Researcher: The target is an archaeal radical SAM protein, possibly just one domain of it: MGEGREPPLLVVSTLVVPHYVDEHEIFNIANYIAEINPETPYVLLAFAPQHLMHDVPTTSRRQMEKVYKAAQEAGLKNIYIGNPWLLR

The starting nanobody, numbered sequentially along its chain: QVQLVESGGGLVQAGGSLRLSCAASGSIFSISTTGWYRQAPGKQRELVATITSGGSTNYADSVKGRFTISRDNAKNTVYLQMNSLKPEDTAVYYCRHVQSDDYSYDDYWGQGTQVTVSS

Here is the predicted structure of the unmutated complex.
Amino acid sequence: MGEGREPPLLVVSTLVVPHYVDEHEIFNIANYIAEINPETPYVLLAFAPQHLMHDVPTTSRRQMEKVYKAAQEAGLKNIYIGNPWLLR
Amino acid sequence: QVQLVESGGGLVQAGGSLRLSCAASGSIFSISTTGWYRQAPGKQRELVATITSGGSTNYADSVKGRFTISRDNAKNTVYLQMNSLKPEDTAVYYCRHVQSDDYSYDDYWGQGTQVTVSS
């Protein structure tokens, strides 16, 4: 049915790598997403270094709170935290 | 670097309307979001509505269908048209402007304007 067949849901995600991704970067990304559709789900993924870089720490709870707020401030309604068990 | 001037608050009967204005001046960036937050006595400040520089809007569920946010780019002014006002809309309303460029991430708040809705 035409009305029962909606386009695939676009979901955007960003890996919050400490020292590489901050609230400034997240605001810019989230603002771009919000210009397209403020209802677009945006997932902020916590990072752990075992598979990427030795000297980069795991995403902190404080850093995740900052970037979450930046995404809200940019105009997004649907923001989710991925890998929350990594947050300290 | 950015100054926000709010206006349009006041006392109104339930069912009435008000239009809030937030005029921004100074170094306005092309990547920005302007919005309205409100704080009722004894409650936390909550988001009411936002509008991006490109005109994309977002509303709190409690105000959808009653409030409309808009912008006049020539005047660098954002408006909140509040219709069908209820006593629970009573709060101090704050304009907030957040902007970004390659080097800066700036967050500005207005002084607040009181909206009081009587029954």
């Amino acid at each position: 049915m035409g009305e029962g067949r909606e386009p695939p849901l676009l979901v955007v995600s960003t890996l919050v790598v400490p020292h590489y991704v901050d609230e400034h970067e997240i605001f810019n990304i989230a603002n771009y997403i919000a210009e397209i559709n403020p209802e677009t789900p945006y997932v902020l993924l916590a990072f752990a270094p075992q598979h990427l870089m030795h000297d980069v720490p795991t995403t902190s709870r404080r850093q995740m709170e900052k970037v979450y707020k930046a995404a809200q401030e940019a105009g997004l309604k649907n923001i989710y935290i991925g890998n929350p068990w990594l947050l300290r | 670097q950015v100054q926000l001037v709010e206006s349009g608050g006041g006392l109104v009967q339930a069912g009435g309307s008000l239009r809030l204005s937030c005029a921004a001046s100074g170094s306005i960036f092309s990547i920005s979001t302007t919005g309205w937050y409100r704080q009722a006595p004894g409650k936390q400040r909550e988001l009411v509505a936002t509008i991006t520089s490109g005109g994309s809007t977002n509303y709190a569920d409690s105000v959808k269908g009653r409030f409309t946010i808009s912008r006049d780019n020539a005047k660098n002014t954002v408006y909140l048209q509040m219709n069908s006002l209820k006593p629970e809309d009573t709060a101090v309303y704050y304009c907030r402007h957040v902007q970004s460029d390659d080097y800066s991430y700036d967050d500005y708040w207005g002084q607040g304007t009181q909206v009081t809705v009587s029954s």

Modeller: All structures and binding effects here are computed rather than measured.

Researcher: Does mutating the binder's G to K at position 54 and Q to R at position 99 leave affinity intact?

Modeller: No, predicted affinity drops sharply, and no reliable pose emerges. In CDR2, G54's backbone hydrogen-bonds to target E35, while Q99 in CDR3 only grazes target F27. Lysine may crowd that close approach, but either mutation could be responsible.

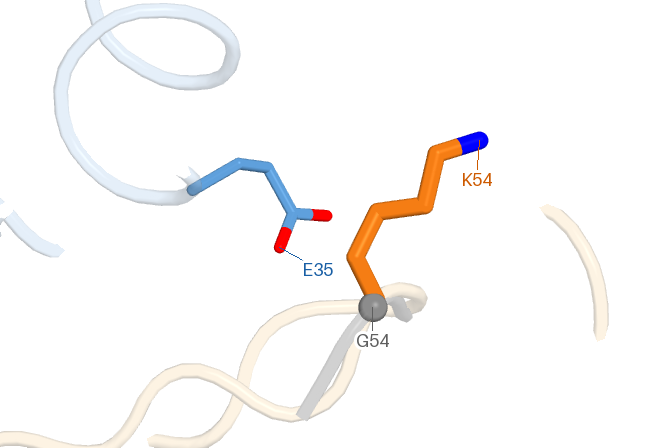
G to K at position 54 by target E35, overlaid on the parent pose, with old side chains gray, new ones orange and target residues blue. These views use one predicted model apiece and draw its polar contacts as dashes; the discussion ignores those that don't recur across predictions.

Researcher: After S to N at position 32, S to R at 53 and Y to R at 105, does it bind more or less avidly?

Modeller: Far less avidly, the prediction suggests, with no trustworthy pose. S32 brushes target N31, S53 hydrogen-bonds to target E35, and Y105 lies against target E23, H24 and F27. Losing that aromatic ring plausibly hurts.

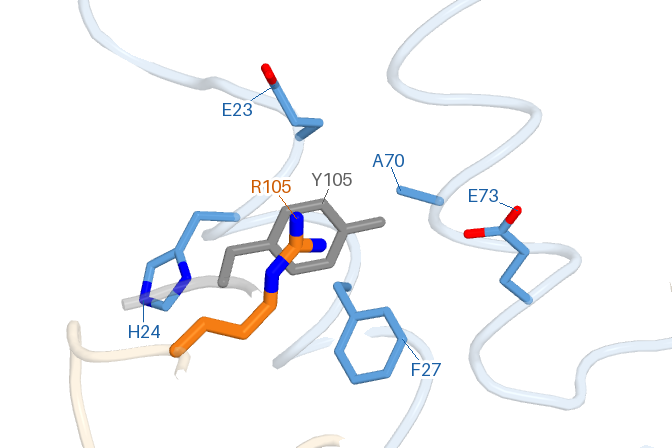
Y to R at position 105, with target E23, H24 and F27.

Researcher: True or false: T to S at position 57 with R to L at 96 loosens binding.

Modeller: True, predicted binding is much looser and the pose uncertain. T57 hardly reaches target P38, but R96 forms a salt bridge with target E73, which uncharged leucine cannot replace.

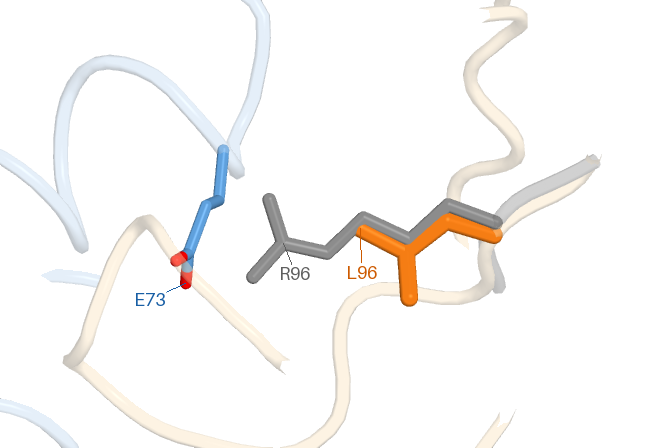
R to L at position 96 by target E73, overlaid on the parent pose.

Researcher: Would S to M at position 32 and D to R at 102 make the binder better?

Modeller: Probably not; it looks far worse, without a dependable pose. The original residues only skim target N31 and H24 respectively, so their contacts don't explain the loss.

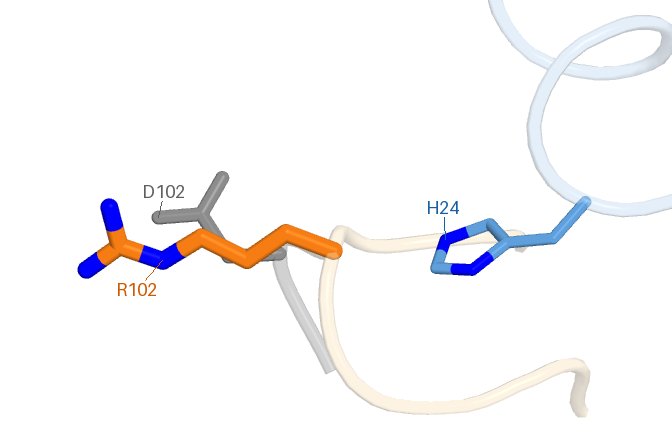
D to R at position 102 by target H24, overlaid on the parent pose.

Researcher: Is binding tighter or looser with F to S at position 29, T to V at 33 and G to E at 54?

Modeller: Much looser in the prediction, and the placement is unresolved. F29 has no lasting contact, but T33 in CDR1 hydrogen-bonds to target N31 and the backbone of A74. Valine lacks its hydroxyl, and glutamate at 54 might repel target E35.

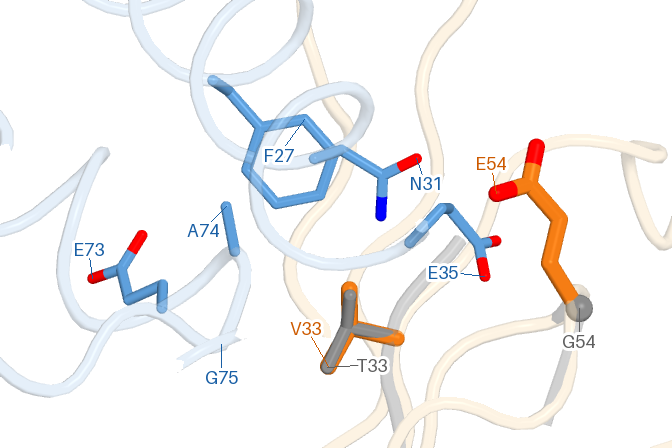
T to V at position 33 and G to E at 54 near target N31, E35 and A74, overlaid on the parent pose.

Researcher: Does affinity survive T to R at position 33, T to V at 57 and S to Q at 100?

Modeller: No, computed affinity falls steeply, with no credible pose. S100 hydrogen-bonds to target H24 and N28 and rests on F27. Like T33, it is a small hydroxyl residue whose site may not accommodate a longer one.

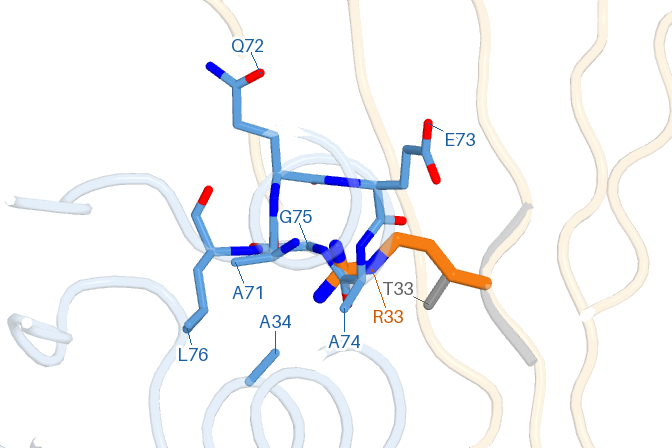
T to R at position 33 near target E73 and A74, overlaid on the parent pose.

Researcher: With F to L at position 29, S to R at 53 and Y to S at 103, is binding more or less avid?

Modeller: Far more avid, by prediction, so this becomes the parent sequence. Position 29 still has no stable contact, and 103 still grazes target H24. R53 hydrogen-bonds to target E35 through its backbone, while binder I31 gains packing on target F27, and binder T52 on target A34. Arginine may suit the acidic neighborhood, but it also appeared in a failed mutant, and no mutation is isolated here.

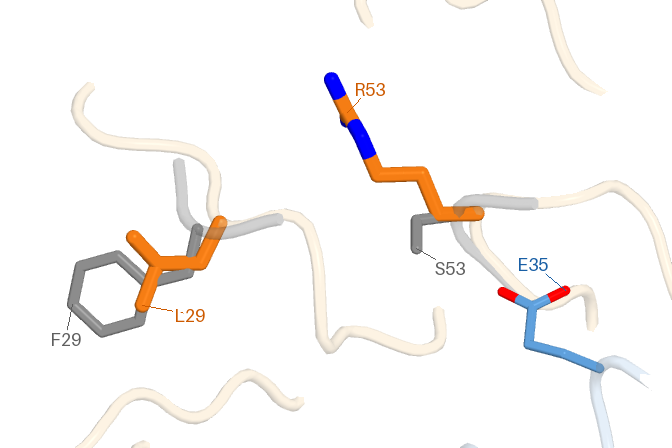
S to R at position 53 and F to L at 29, with target E35.

Researcher: True or false: S to Q at position 100 with S to Y at 104 binds less tightly than the new parent sequence.

Modeller: True, far less tightly as modelled, with no settled pose. Both serines hydrogen-bond to target H24, S104 through its backbone. Larger residues could push CDR3 off that helix.

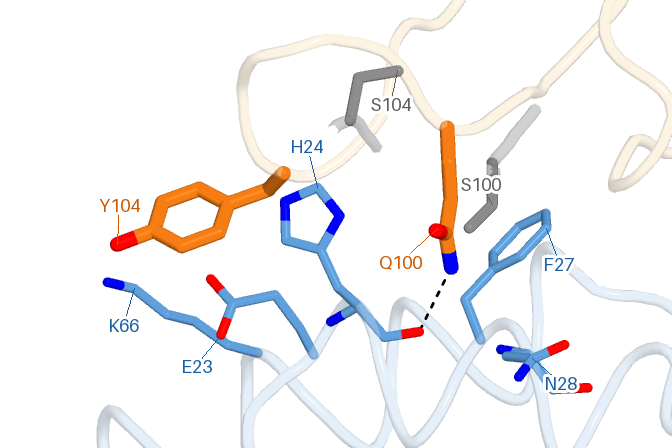
S to Q at position 100 and S to Y at 104, with target H24, F27 and N28.

Researcher: Would V to D at position 98 and S to G at 104 help?

Modeller: Probably not; it looks much worse and cannot be placed reliably. V98 sits against target F27 and E73, so aspartate would put charge beside both a hydrophobic ring and another acid. Glycine may also loosen the loop.

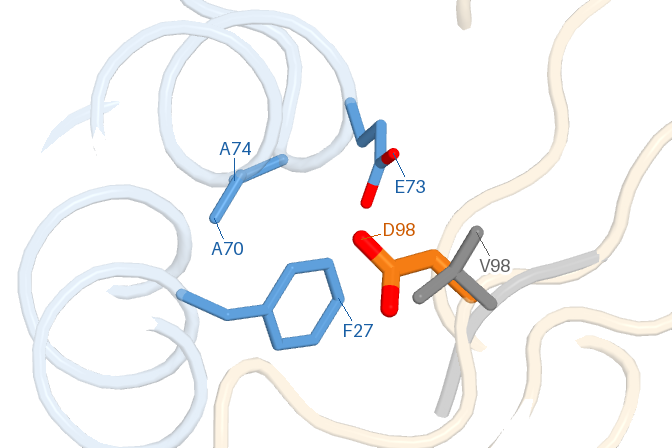
V to D at position 98 near target F27 and E73, overlaid on the parent pose.

Researcher: Do Q to T at position 99, D to W at 102 and Y to K at 105 tighten or loosen binding?

Modeller: They are predicted to loosen it greatly, leaving the pose in doubt. Q99 and D102 are peripheral, but Y105 now adds a hydrogen bond with target E73 to its packing. Lysine, like arginine, lacks its broad ring.

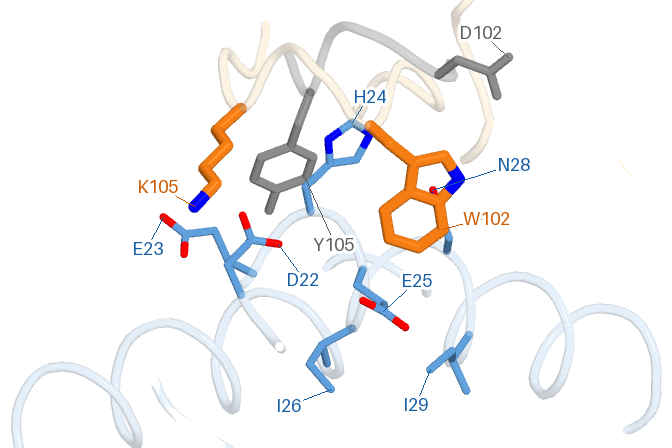
Y to K at position 105 and D to W at 102 near target E23 and H24, overlaid on the parent pose.

Researcher: Is affinity intact after R to D at position 53 and S to H at 104?

Modeller: No, expected affinity plunges, with no convincing pose. The original residues make backbone hydrogen bonds to target E35 and H24 respectively. Aspartate may repel E35, and histidine may crowd H24.

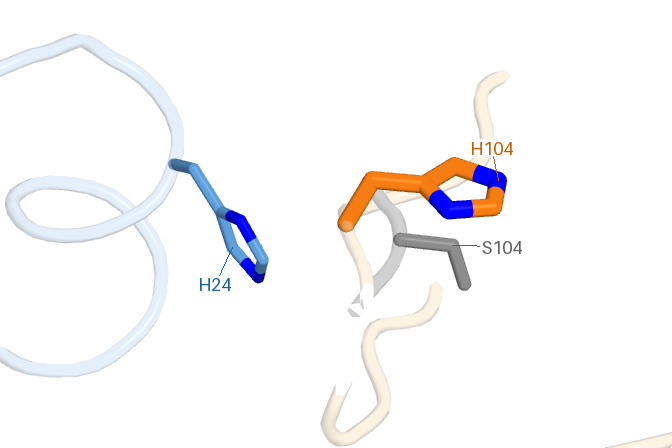
S to H at position 104 by target H24, overlaid on the parent pose.

Researcher: After T to G at position 33 and T to V at 57, does it bind more or less avidly?

Modeller: Much less avidly, the prediction suggests, and the pose is unclear. Glycine gives up T33's hydroxyl and its packing against target E73 and A74. That seems likelier to matter than the marginal contact at 57.

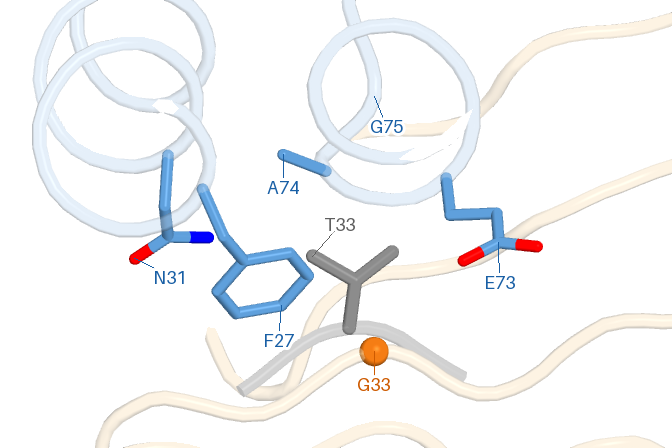
T to G at position 33, with target N31, E73 and A74.

Researcher: True or false: L to S at position 29, I to K at 31 and V to I at 98 weaken binding.

Modeller: True, predicted binding is weaker. Position 29 stays out of steady contact, and I98 keeps valine's contacts. I31 packed against target F27 and N31, whereas K31 only brushes them, a plausible cost. Binder T33 gains a hydrogen bond to target E73's backbone, but binder T52 loses its packing on target A34, and binder D61 its salt bridge to target K77.

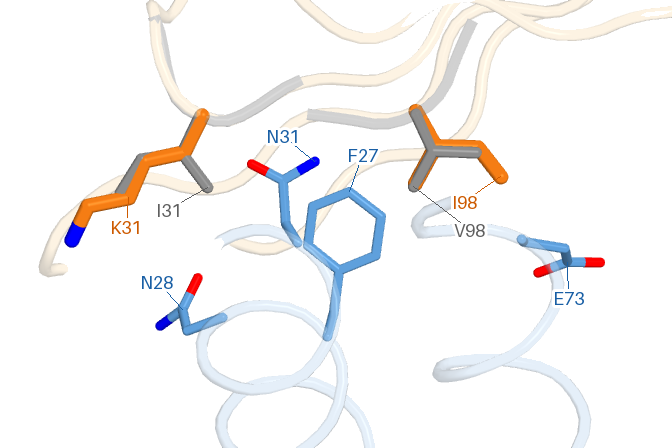
I to K at position 31 and V to I at 98, with target F27, N31 and E73.

Researcher: Would S to D at position 100 and S to K at 104 improve it?

Modeller: Probably not; it looks far worse, with no firm pose. Two larger, charged residues replace the serines that hold target H24, and may not fit so close to the helix.

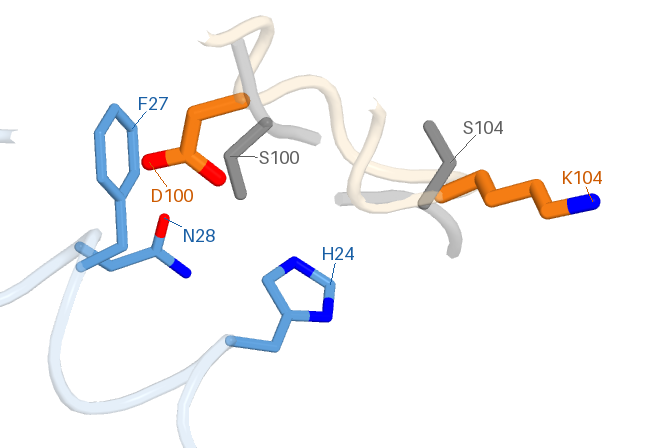
S to D at position 100 and S to K at 104 near target H24, F27 and N28, overlaid on the parent pose.

Researcher: Is binding tighter or looser with G to A at position 54 and N to S at 58?

Modeller: Looser, as computed. A54 keeps the backbone hydrogen bond to target E35. N58 packed against target K77, whereas the shorter serine scarcely reaches G75 and K77, which may explain the loss.

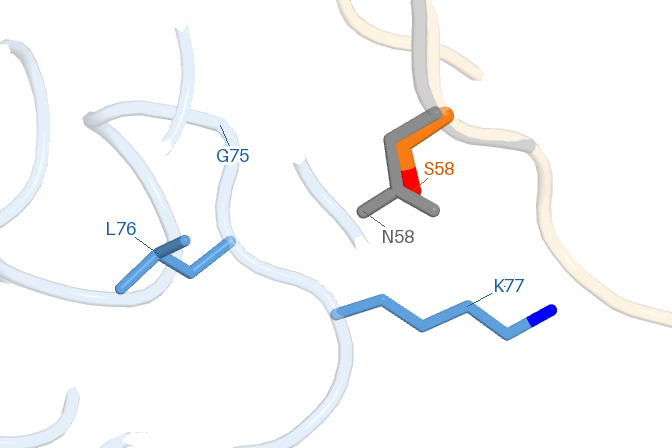
N to S at position 58, with target G75, L76 and K77.

Researcher: Do T to H at position 52, V to W at 98 and Y to W at 105 preserve affinity?

Modeller: No, predicted affinity drops heavily, with no reliable placement. T52 packs against target A34 and hydrogen-bonds to E35, while V98 and Y105 both meet target F27. Enlarging all three probably overfills the interface.

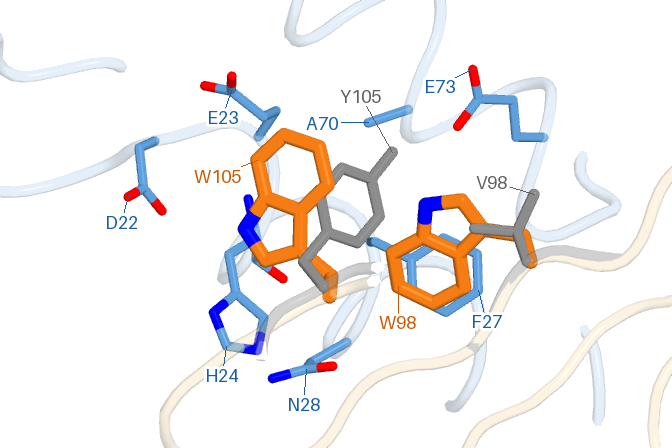
Y to W at position 105 and V to W at 98 near target H24, F27 and E73, overlaid on the parent pose.

Researcher: After S to T at position 100 and S to A at 104, is binding more or less avid?

Modeller: Far less avid, by prediction. T100 packs against target F27 and N28 but loses serine's hydrogen bonds to H24 and N28, and A104 loses the backbone bond to H24. New contacts, including one from binder D102's backbone to target H24, apparently don't compensate.

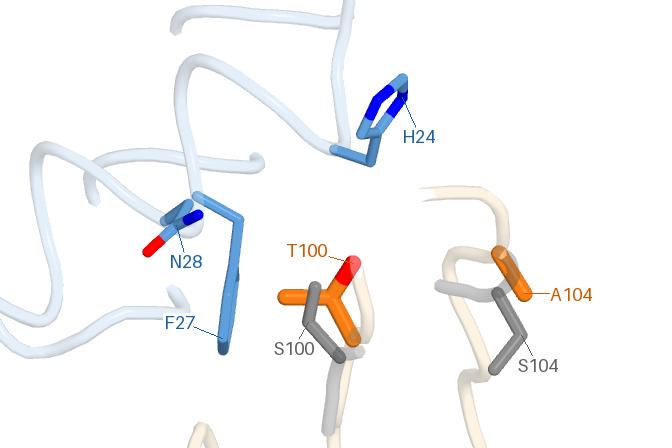
S to T at position 100 and S to A at 104, with target H24, F27 and N28.

Researcher: True or false: L to S at position 29 with D to S at 107 binds less tightly than the parent sequence.

Modeller: False; it is predicted to bind more tightly and becomes the parent sequence. Neither serine contacts the target steadily, but D107 sat near target E73. Removing that repulsion may outweigh the lost hydrogen bond between binder Y105 and E73, though the two mutations aren't separated.

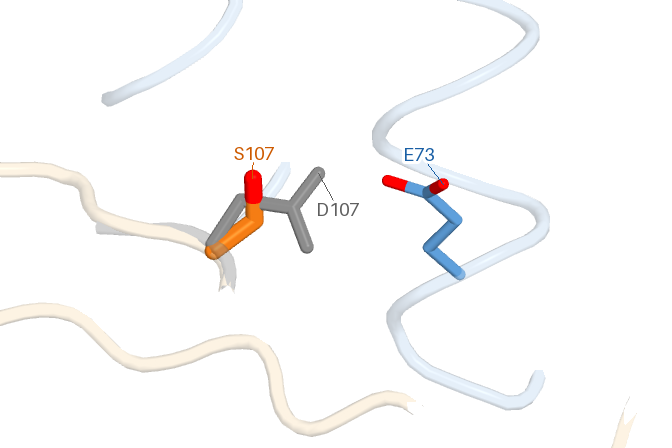
D to S at position 107, with target E73.

Researcher: Would S to N at position 32, R to L at 53 and S to E at 100 make it better?

Modeller: Probably not; it looks much worse, with no dependable pose. S32 and R53 make backbone hydrogen bonds to target N31 and E35 respectively. Glutamate at 100 removes the small hydroxyl beside target H24 and N28, a likely contributor.

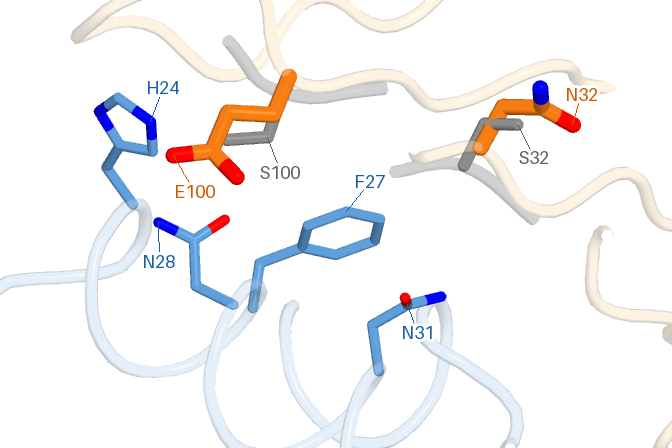
S to E at position 100 and S to N at 32 near target H24, N28 and N31, overlaid on the parent pose.

Researcher: Which design is best overall?

Modeller: The one carrying S29, R53, S103 and S107. It is predicted to bind far better than the start, with moderate confidence in its interface: QVQLVESGGGLVQAGGSLRLSCAASGSISSISTTGWYRQAPGKQRELVATITRGGSTNYADSVKGRFTISRDNAKNTVYLQMNSLKPEDTAVYYCRHVQSDDSSYDSYWGQGTQVTVSS

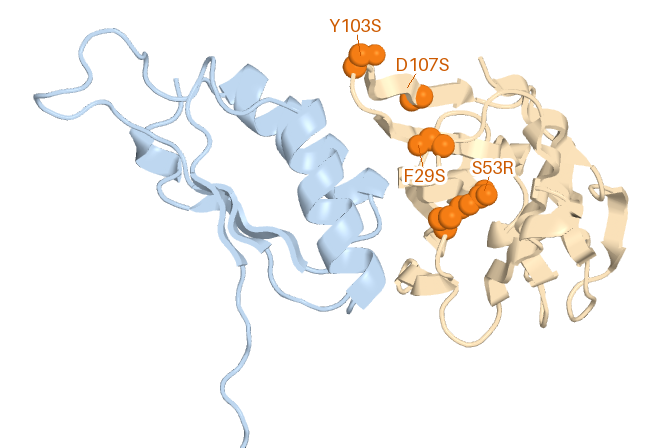
The final complex, with the target pale blue, the binder pale orange and side chains that differ from the start as orange spheres.

Researcher: What does this target want from a binder?

Modeller: The predictions favor small hydroxyl residues against its helices: binder T33 at target N31 and A74, T52 at A34 and E35, and S100 and S104 around H24. They favor hydrophobic I31, V98 and Y105 around target F27, and N58 reaching target K77. Near the target's acids, they favor R96 for the salt bridge to E73, a neutral residue at 107, and perhaps R53 beside G54 at E35. Every mutant changes several positions, so these preferences are inferences, but they argue against enlarging the close-fitting residues, removing their hydroxyls, or placing negative charge near target E35 and E73.